Student: The target is a DUF4258 domain-containing protein: MAAAYARGRKGILYATTLAKVTFTRVEIRASARKHGISDEAMLHAYRNALRYVELEYNGEVQLLVIGTDQTGRLIELVIPADQPPRIIHADELRQKFYSYLR

The starting binder is a nanobody: QVQLQESGGGLVQPGGSLTLSCAASGYGQRILQMGWFRQAPGKENEGVAAIVMLTGYATYADSVKGRFTISRDNAKDTVYLRMNSLKPEDTAIYYCASGFYNRVTEEERYYWGQGTQVTVSS

Predicted structure:
């Protein structure tokens, strides 16, 4: 049984305790693995994002998320907006997106 | 050090509305998700609503769907819970919770505040 700990200050609560509140883990889709970025690098970039940009593609909003892998290599991720968080694309940051870092 | 500042609780008549807010502060860590849970006397904690800060994806407990709306303001690291059509059974202490990724320990950590009382009574 996961225990909820409700205090008026800092505490540690297991993620599964909040599952009914839908604190969801990010999903990595097969399409995201096509360019050889490891799951760990994708998760590092997601968790330590430097920038994110809303982009429209075919009338749908997707997030371009720019972060780094564990060695500082710039990584781009694509995550659809307003859906359970899932990474559908990952690659080294393409040069056309470098301006978003400024 | 992570801090959560809840506000907006109070006494309201059935059918009324309140908006809770929760501002998070804490340097060097990205907030991944924020949400609310509540505890009424003699009952277990109940998750109410949560939002993924990056994507805006929101989820709700069945008991509040259609009545409550969670929203976020990423510039202020703040979430809001707009509560409409309040019922006596919504009476509880409402706690804000936030999830952070700690780069040093490589763990997701969750923090929560002191709570704010919401009382729905005639």

How does it sit on the target?

Tutor: All structures and outcomes here come from computation, not experiment. Numbering runs sequentially along each chain, without an antibody scheme, and residues are the binder's unless I call them the target's.

In CDR1, R30 hydrogen-bonds to the backbone of target A49. In CDR2, A50 and T59 meet target V21, V52 meets target P85, and L54 lies against target Y46 and Y52. T55 contacts target L63 and D82, and Y57 covers target Q83 and P84. In CDR3, Y101 rests on target R47, R103 on target N48, and Y110 on target L18 and F23. From the framework, N74 hydrogen-bonds to target Y52, and W112 touches target Y5 and A6.

Student: Is the effect of Q33M on affinity positive, negative, or null?

Tutor: Negative, by prediction. Q33 in CDR1 only grazes target T22, F23 and T24, yet with methionine the binder has no reliable pose. The polar amide may matter more than those light contacts suggest. The starting design remains the parent sequence, the best so far and the basis for the next mutant.

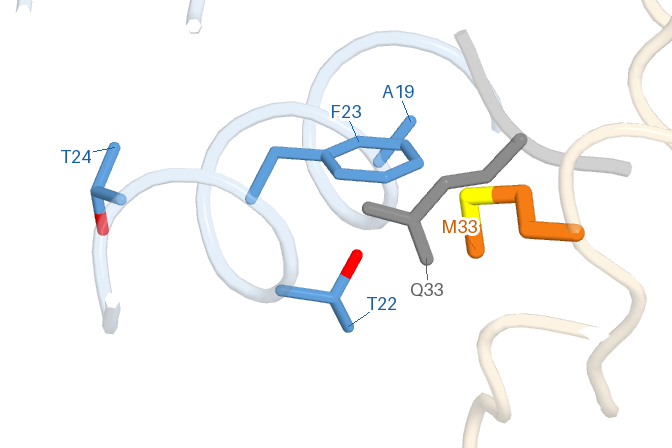
Q33M beside target T22, F23 and T24, with the old side chain gray, the new one orange and target residues blue. In every panel, a dashed line is a polar contact in that particular model; the text goes by what most predictions agree on, which may be fewer bonds.

Student: Predict the consequence of V52F, T55L and Y110F together for target engagement.

Tutor: Probably weaker engagement, so they are dropped. The original residues touch target P85, L63, D82, L18 and F23. The mutant cannot be placed with confidence, and no single edit can be blamed.

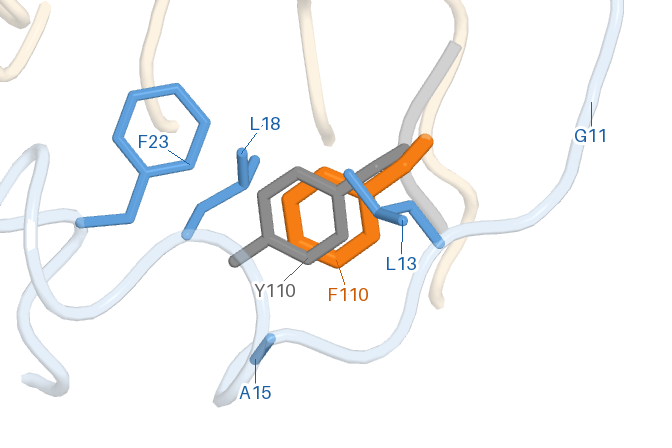
Y110F laid onto the parent's pose, near target L18 and F23.

Student: In what direction, if any, would R30Q move binding?

Tutor: Predicted binding stays about where it is, and the parent sequence stands. Glutamine gives up the hydrogen bond to target A49, while the pose shifts and Q33 settles against target T24. That bond seems dispensable.

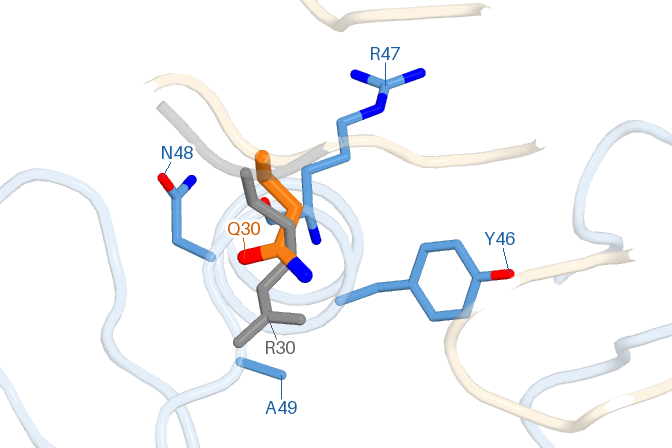
R30Q near target R47, N48 and A49.

Student: Does combining L54I, G99S and Y110V weaken binding?

Tutor: No, it greatly strengthens predicted binding, and all three edits enter the parent sequence. I54 keeps target Y46 and Y52 and adds target L63. In CDR3, S99 reaches target F23, where glycine had no lasting contact, and V110 keeps target F23 but leaves target L18. The pose shifts, bringing framework F37 onto target F23 too. A closer fit around these hydrophobic patches may explain the gain, but the credit cannot be divided.

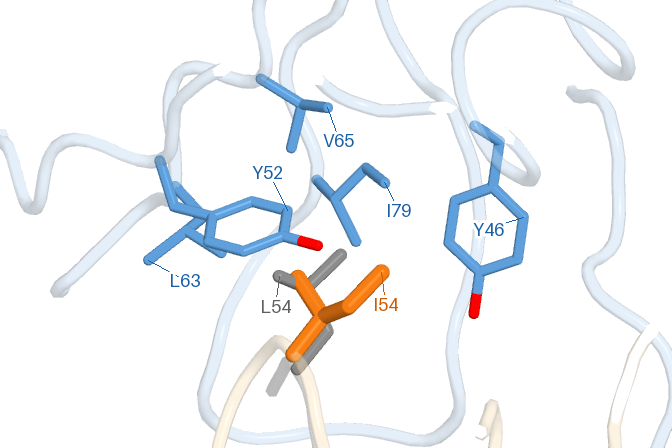
L54I among target Y46, Y52 and L63.

Student: Is Q33D positive, negative, or null for affinity?

Tutor: Strongly negative in the prediction. Q33 now lies against target F23 and hydrogen-bonds to the backbone of target T24. Aspartate keeps the first contact but loses the bond, and the binder shifts. Being shorter, charged and unable to donate a hydrogen bond, it is probably a poor substitute for the amide.

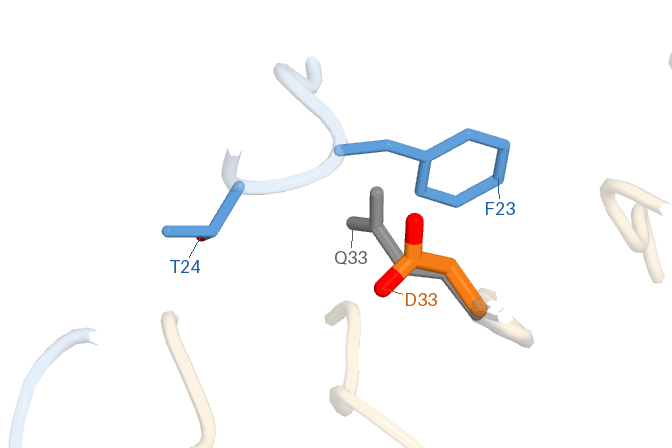
Q33D by target F23 and T24, with the old binder laid onto the new pose.

Student: What would R30Y, L32I and G35P do to engagement?

Tutor: Probably weaken it greatly. In the parent sequence, R30 contacts target R47, A49 and Y52, while L32 brushes target Y46 and G35 target F23. With these CDR1 edits, no trustworthy pose emerges. Proline might distort the backbone, but its effect is not isolated.

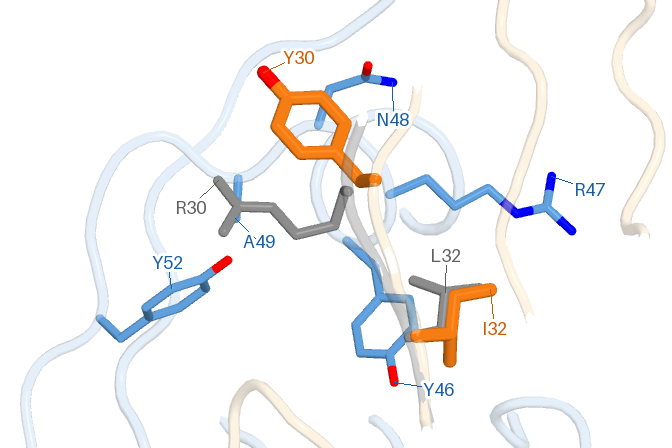
R30Y and L32I laid onto the parent's pose, near target Y46, R47, A49 and Y52.

Student: Which way, if any, would S99L move binding?

Tutor: Upward, as modelled, so L99 joins the parent sequence. Both side chains touch target F23, but leucine offers the ring more nonpolar surface, which plausibly explains the gain. It comes despite R30 losing its hydrogen bond to target A49.

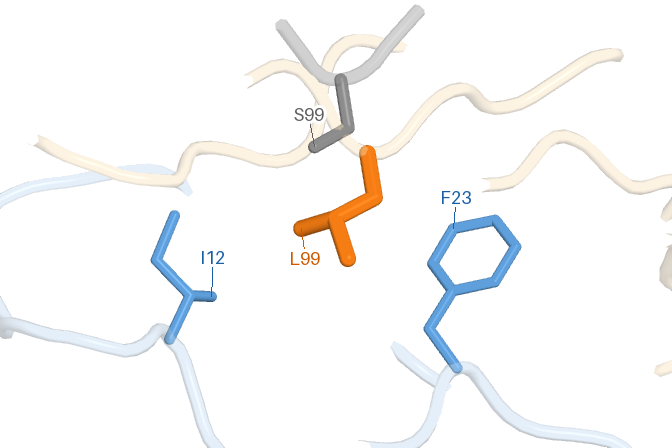
S99L near target I12 and F23.

Student: Does V52F alone weaken binding?

Tutor: Yes, it is predicted to, so valine stays. Phenylalanine still meets target P85, and R30 regains its backbone bond, but I54 comes off target L63. The larger ring may disturb the neighboring CDR2 packing.

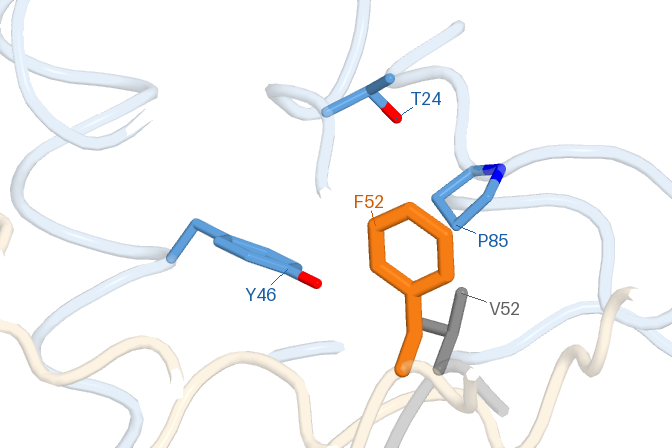
V52F near target T24, Y46 and P85.

Student: Is the effect of Y101I positive, negative, or null?

Tutor: Sharply negative for predicted affinity. Isoleucine still touches target R47, though the pose moves. A flat aromatic ring can interact favorably with arginine's charged group, and an aliphatic chain presumably cannot replace that.

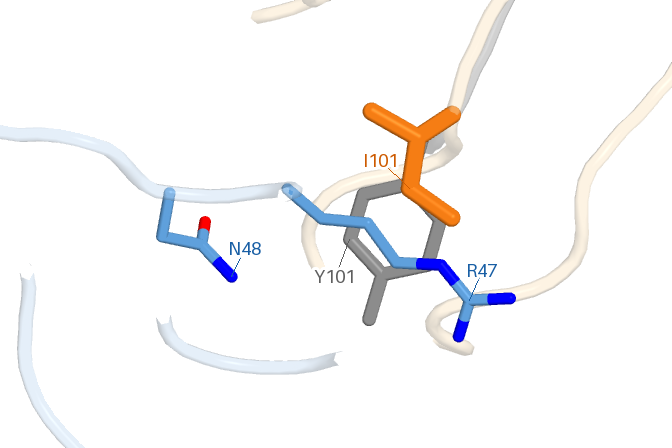
Y101I beside target R47 and N48.

Student: Predict the consequence of E108L for engagement.

Tutor: Probably much weaker engagement. E108 in CDR3 lies against target R47 and forms a salt bridge with it. Leucine cannot pair with that charge, a likely reason why this mutant has no dependable pose.

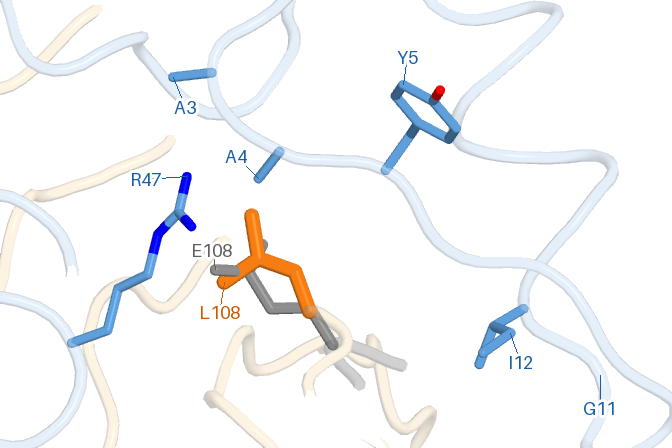
E108L with target Y5, I12 and R47.

Student: In what direction would R103N move binding?

Tutor: No direction; predicted binding is about level, and the parent sequence keeps R103. Arginine and asparagine both hydrogen-bond to target N48, suggesting that a polar partner is enough without the positive charge.

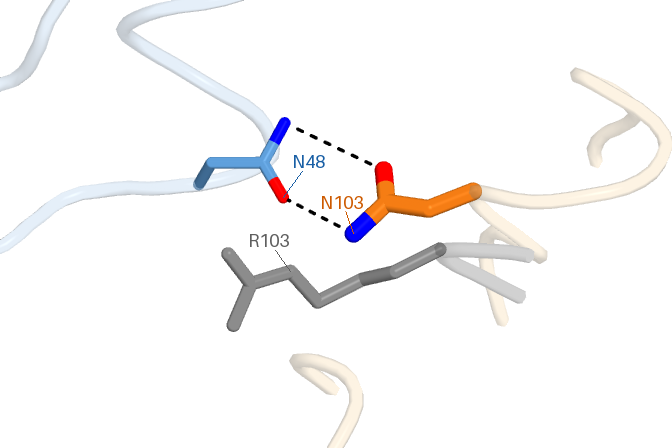
R103N beside target N48.

Student: Do R30Q, Q33E and T59G together weaken binding?

Tutor: Yes, severely, by prediction, and the mutant's placement is uncertain. R30 and T59 only skim the target in the parent sequence, whereas Q33 bonds to the backbone of target T24. The Q33D result makes Q33E a suspect, though this mutant cannot separate the edits.

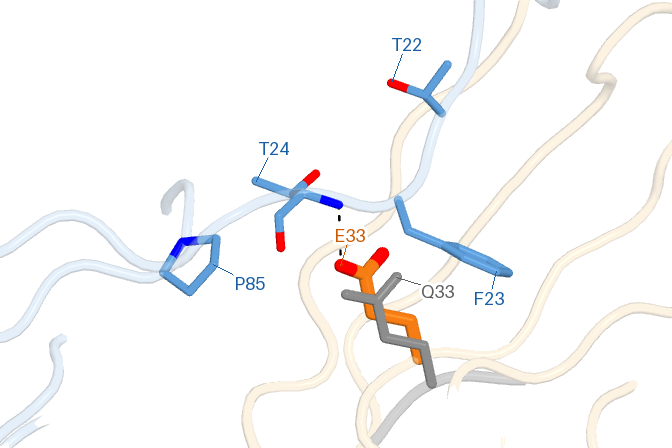
Q33E near target F23, T24 and P85.

Student: Is Y57V positive, negative, or null for affinity?

Tutor: The computed effect is strongly negative. Y57 spans target loop residues D82, Q83 and P84. Valine meets target A81, D82 and Q83 in a shifted pose, and I54 loses target L63. New hydrogen bonds from R30 and T59 apparently cannot make up for the broad ring.

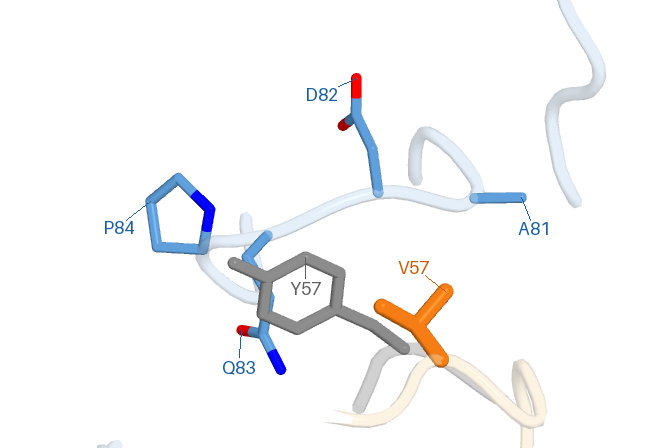
Y57V against target A81, D82, Q83 and P84.

Student: What do you predict for engagement with Y57I, T59Y and L99I?

Tutor: Probably far weaker engagement, with no convincing pose. The edits replace the ring on target D82 to P84, a faint contact with target V21, and the leucine on target F23. Losing Y57 could be enough, judging by Y57V, but the others may contribute.

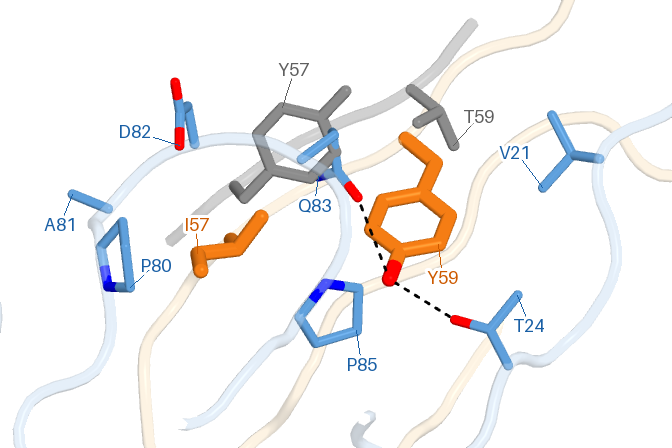
Y57I and T59Y near target V21, A81, D82 and Q83.

Student: Which way, if any, would F100S move binding?

Tutor: Upward in the prediction, and S100 enters the parent sequence. Neither residue at this CDR3 position keeps in contact with the target, so direct contacts do not explain it. The pose shifts and L32 settles onto target Y46, suggesting an indirect effect through the loop's shape.

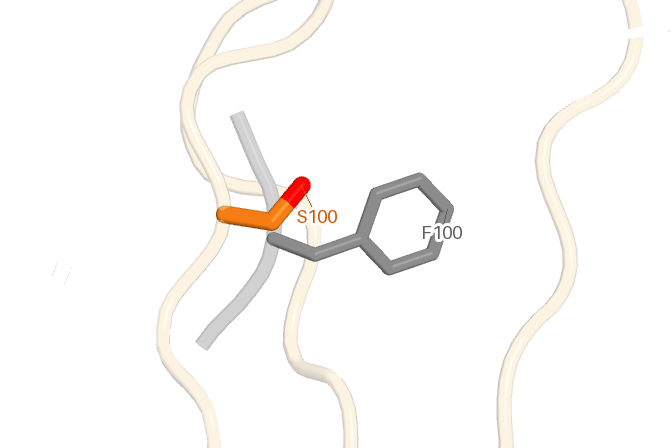
F100S, with no target residue close enough to be drawn.

Student: Does V52F weaken binding in this new parent sequence?

Tutor: Yes, that is again the prediction. Contact with target P85 survives, but L32 leaves target Y46, I54 leaves target L63 and T55 leaves target A81. The extra bulk seems to cost the surrounding fit.

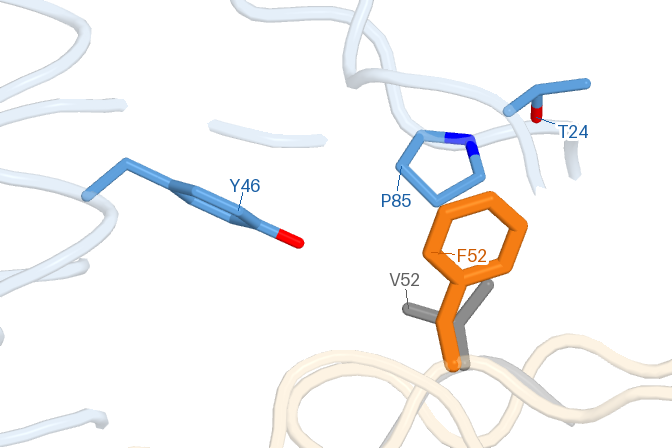
V52F with target T24, Y46 and P85.

Student: Is the effect of Y101M positive, negative, or null?

Tutor: Very negative for modelled affinity. Methionine still reaches target R47, but L32 and I54 lose target Y46, and I54 also loses target L63. Together with Y101I, this suggests that hydrophobicity alone cannot stand in for tyrosine.

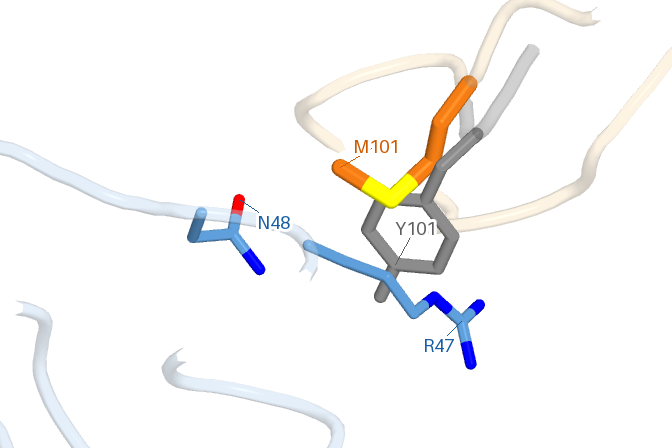
Y101M beside target R47 and N48.

Student: Predict the consequence of V52F, M53I and V110D for engagement.

Tutor: Probably weaker engagement. F52 stays on target P85, position 53 makes no stable contact either way, and T55 loses target L63. D110 abandons target F23 and only grazes target R7 and G11. A charge should suit that ring poorly, but V52F is unfavorable alone, so the aspartate's share is unclear.

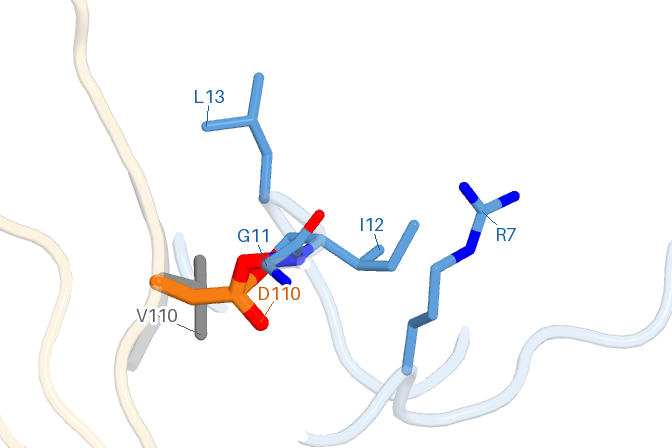
V110D near target R7 and G11, with the old binder laid onto the new pose.

Student: In what direction would G35M move binding?

Tutor: Downward, as computed, so glycine stays. G35 hardly reaches target F23, while methionine lies against target V21, T22 and F23. However, the pose shifts, and F37 and A50 both lose target F23. Glycine probably leaves the room that this ring needs.

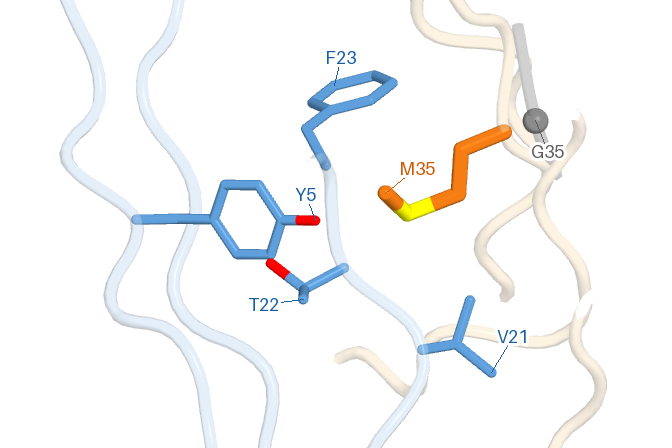
G35M by target V21, T22 and F23, with the old binder laid onto the new pose.

Student: Which design is best overall?

Tutor: The one carrying L54I, G99L, F100S and Y110V: QVQLQESGGGLVQPGGSLTLSCAASGYGQRILQMGWFRQAPGKENEGVAAIVMITGYATYADSVKGRFTISRDNAKDTVYLRMNSLKPEDTAIYYCASLSYNRVTEEERVYWGQGTQVTVSS

It is predicted to bind far better than the starting design, and its interface is modelled with confidence.

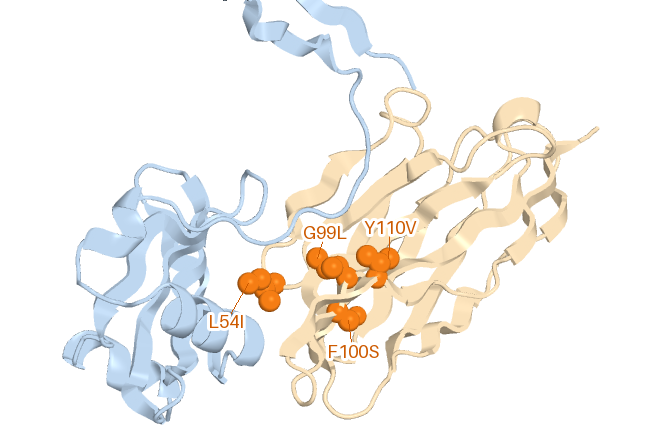
The whole final complex, with the target pale blue, the binder pale orange and side chains that differ from the start as orange spheres.

Student: So what does this target want from a binder?

Tutor: The predictions favor a nonpolar pocket around target F23, lined by F37, A50, A97, L99 and V110, with G35 leaving space and Q33 bonding to the backbone of target T24. They favor aliphatic side chains at the neighboring patch, with L32 on target Y46 and I54 across target Y46, Y52 and L63. Along the target loop from A81 to P85, the best design has T55, the broad ring of Y57 and a compact V52. For the target's arginines, the preference is tyrosine at 101 against target R47 and an acid at 108, which forms salt bridges with target R25 and R47.

Positions 30 and 103 tolerate the polar replacements tried, and serine fares better than phenylalanine at 100. The predictions argue against added bulk at 35 or 52, replacing Q33, removing the ring at 57 or 101, and losing the charge at 108.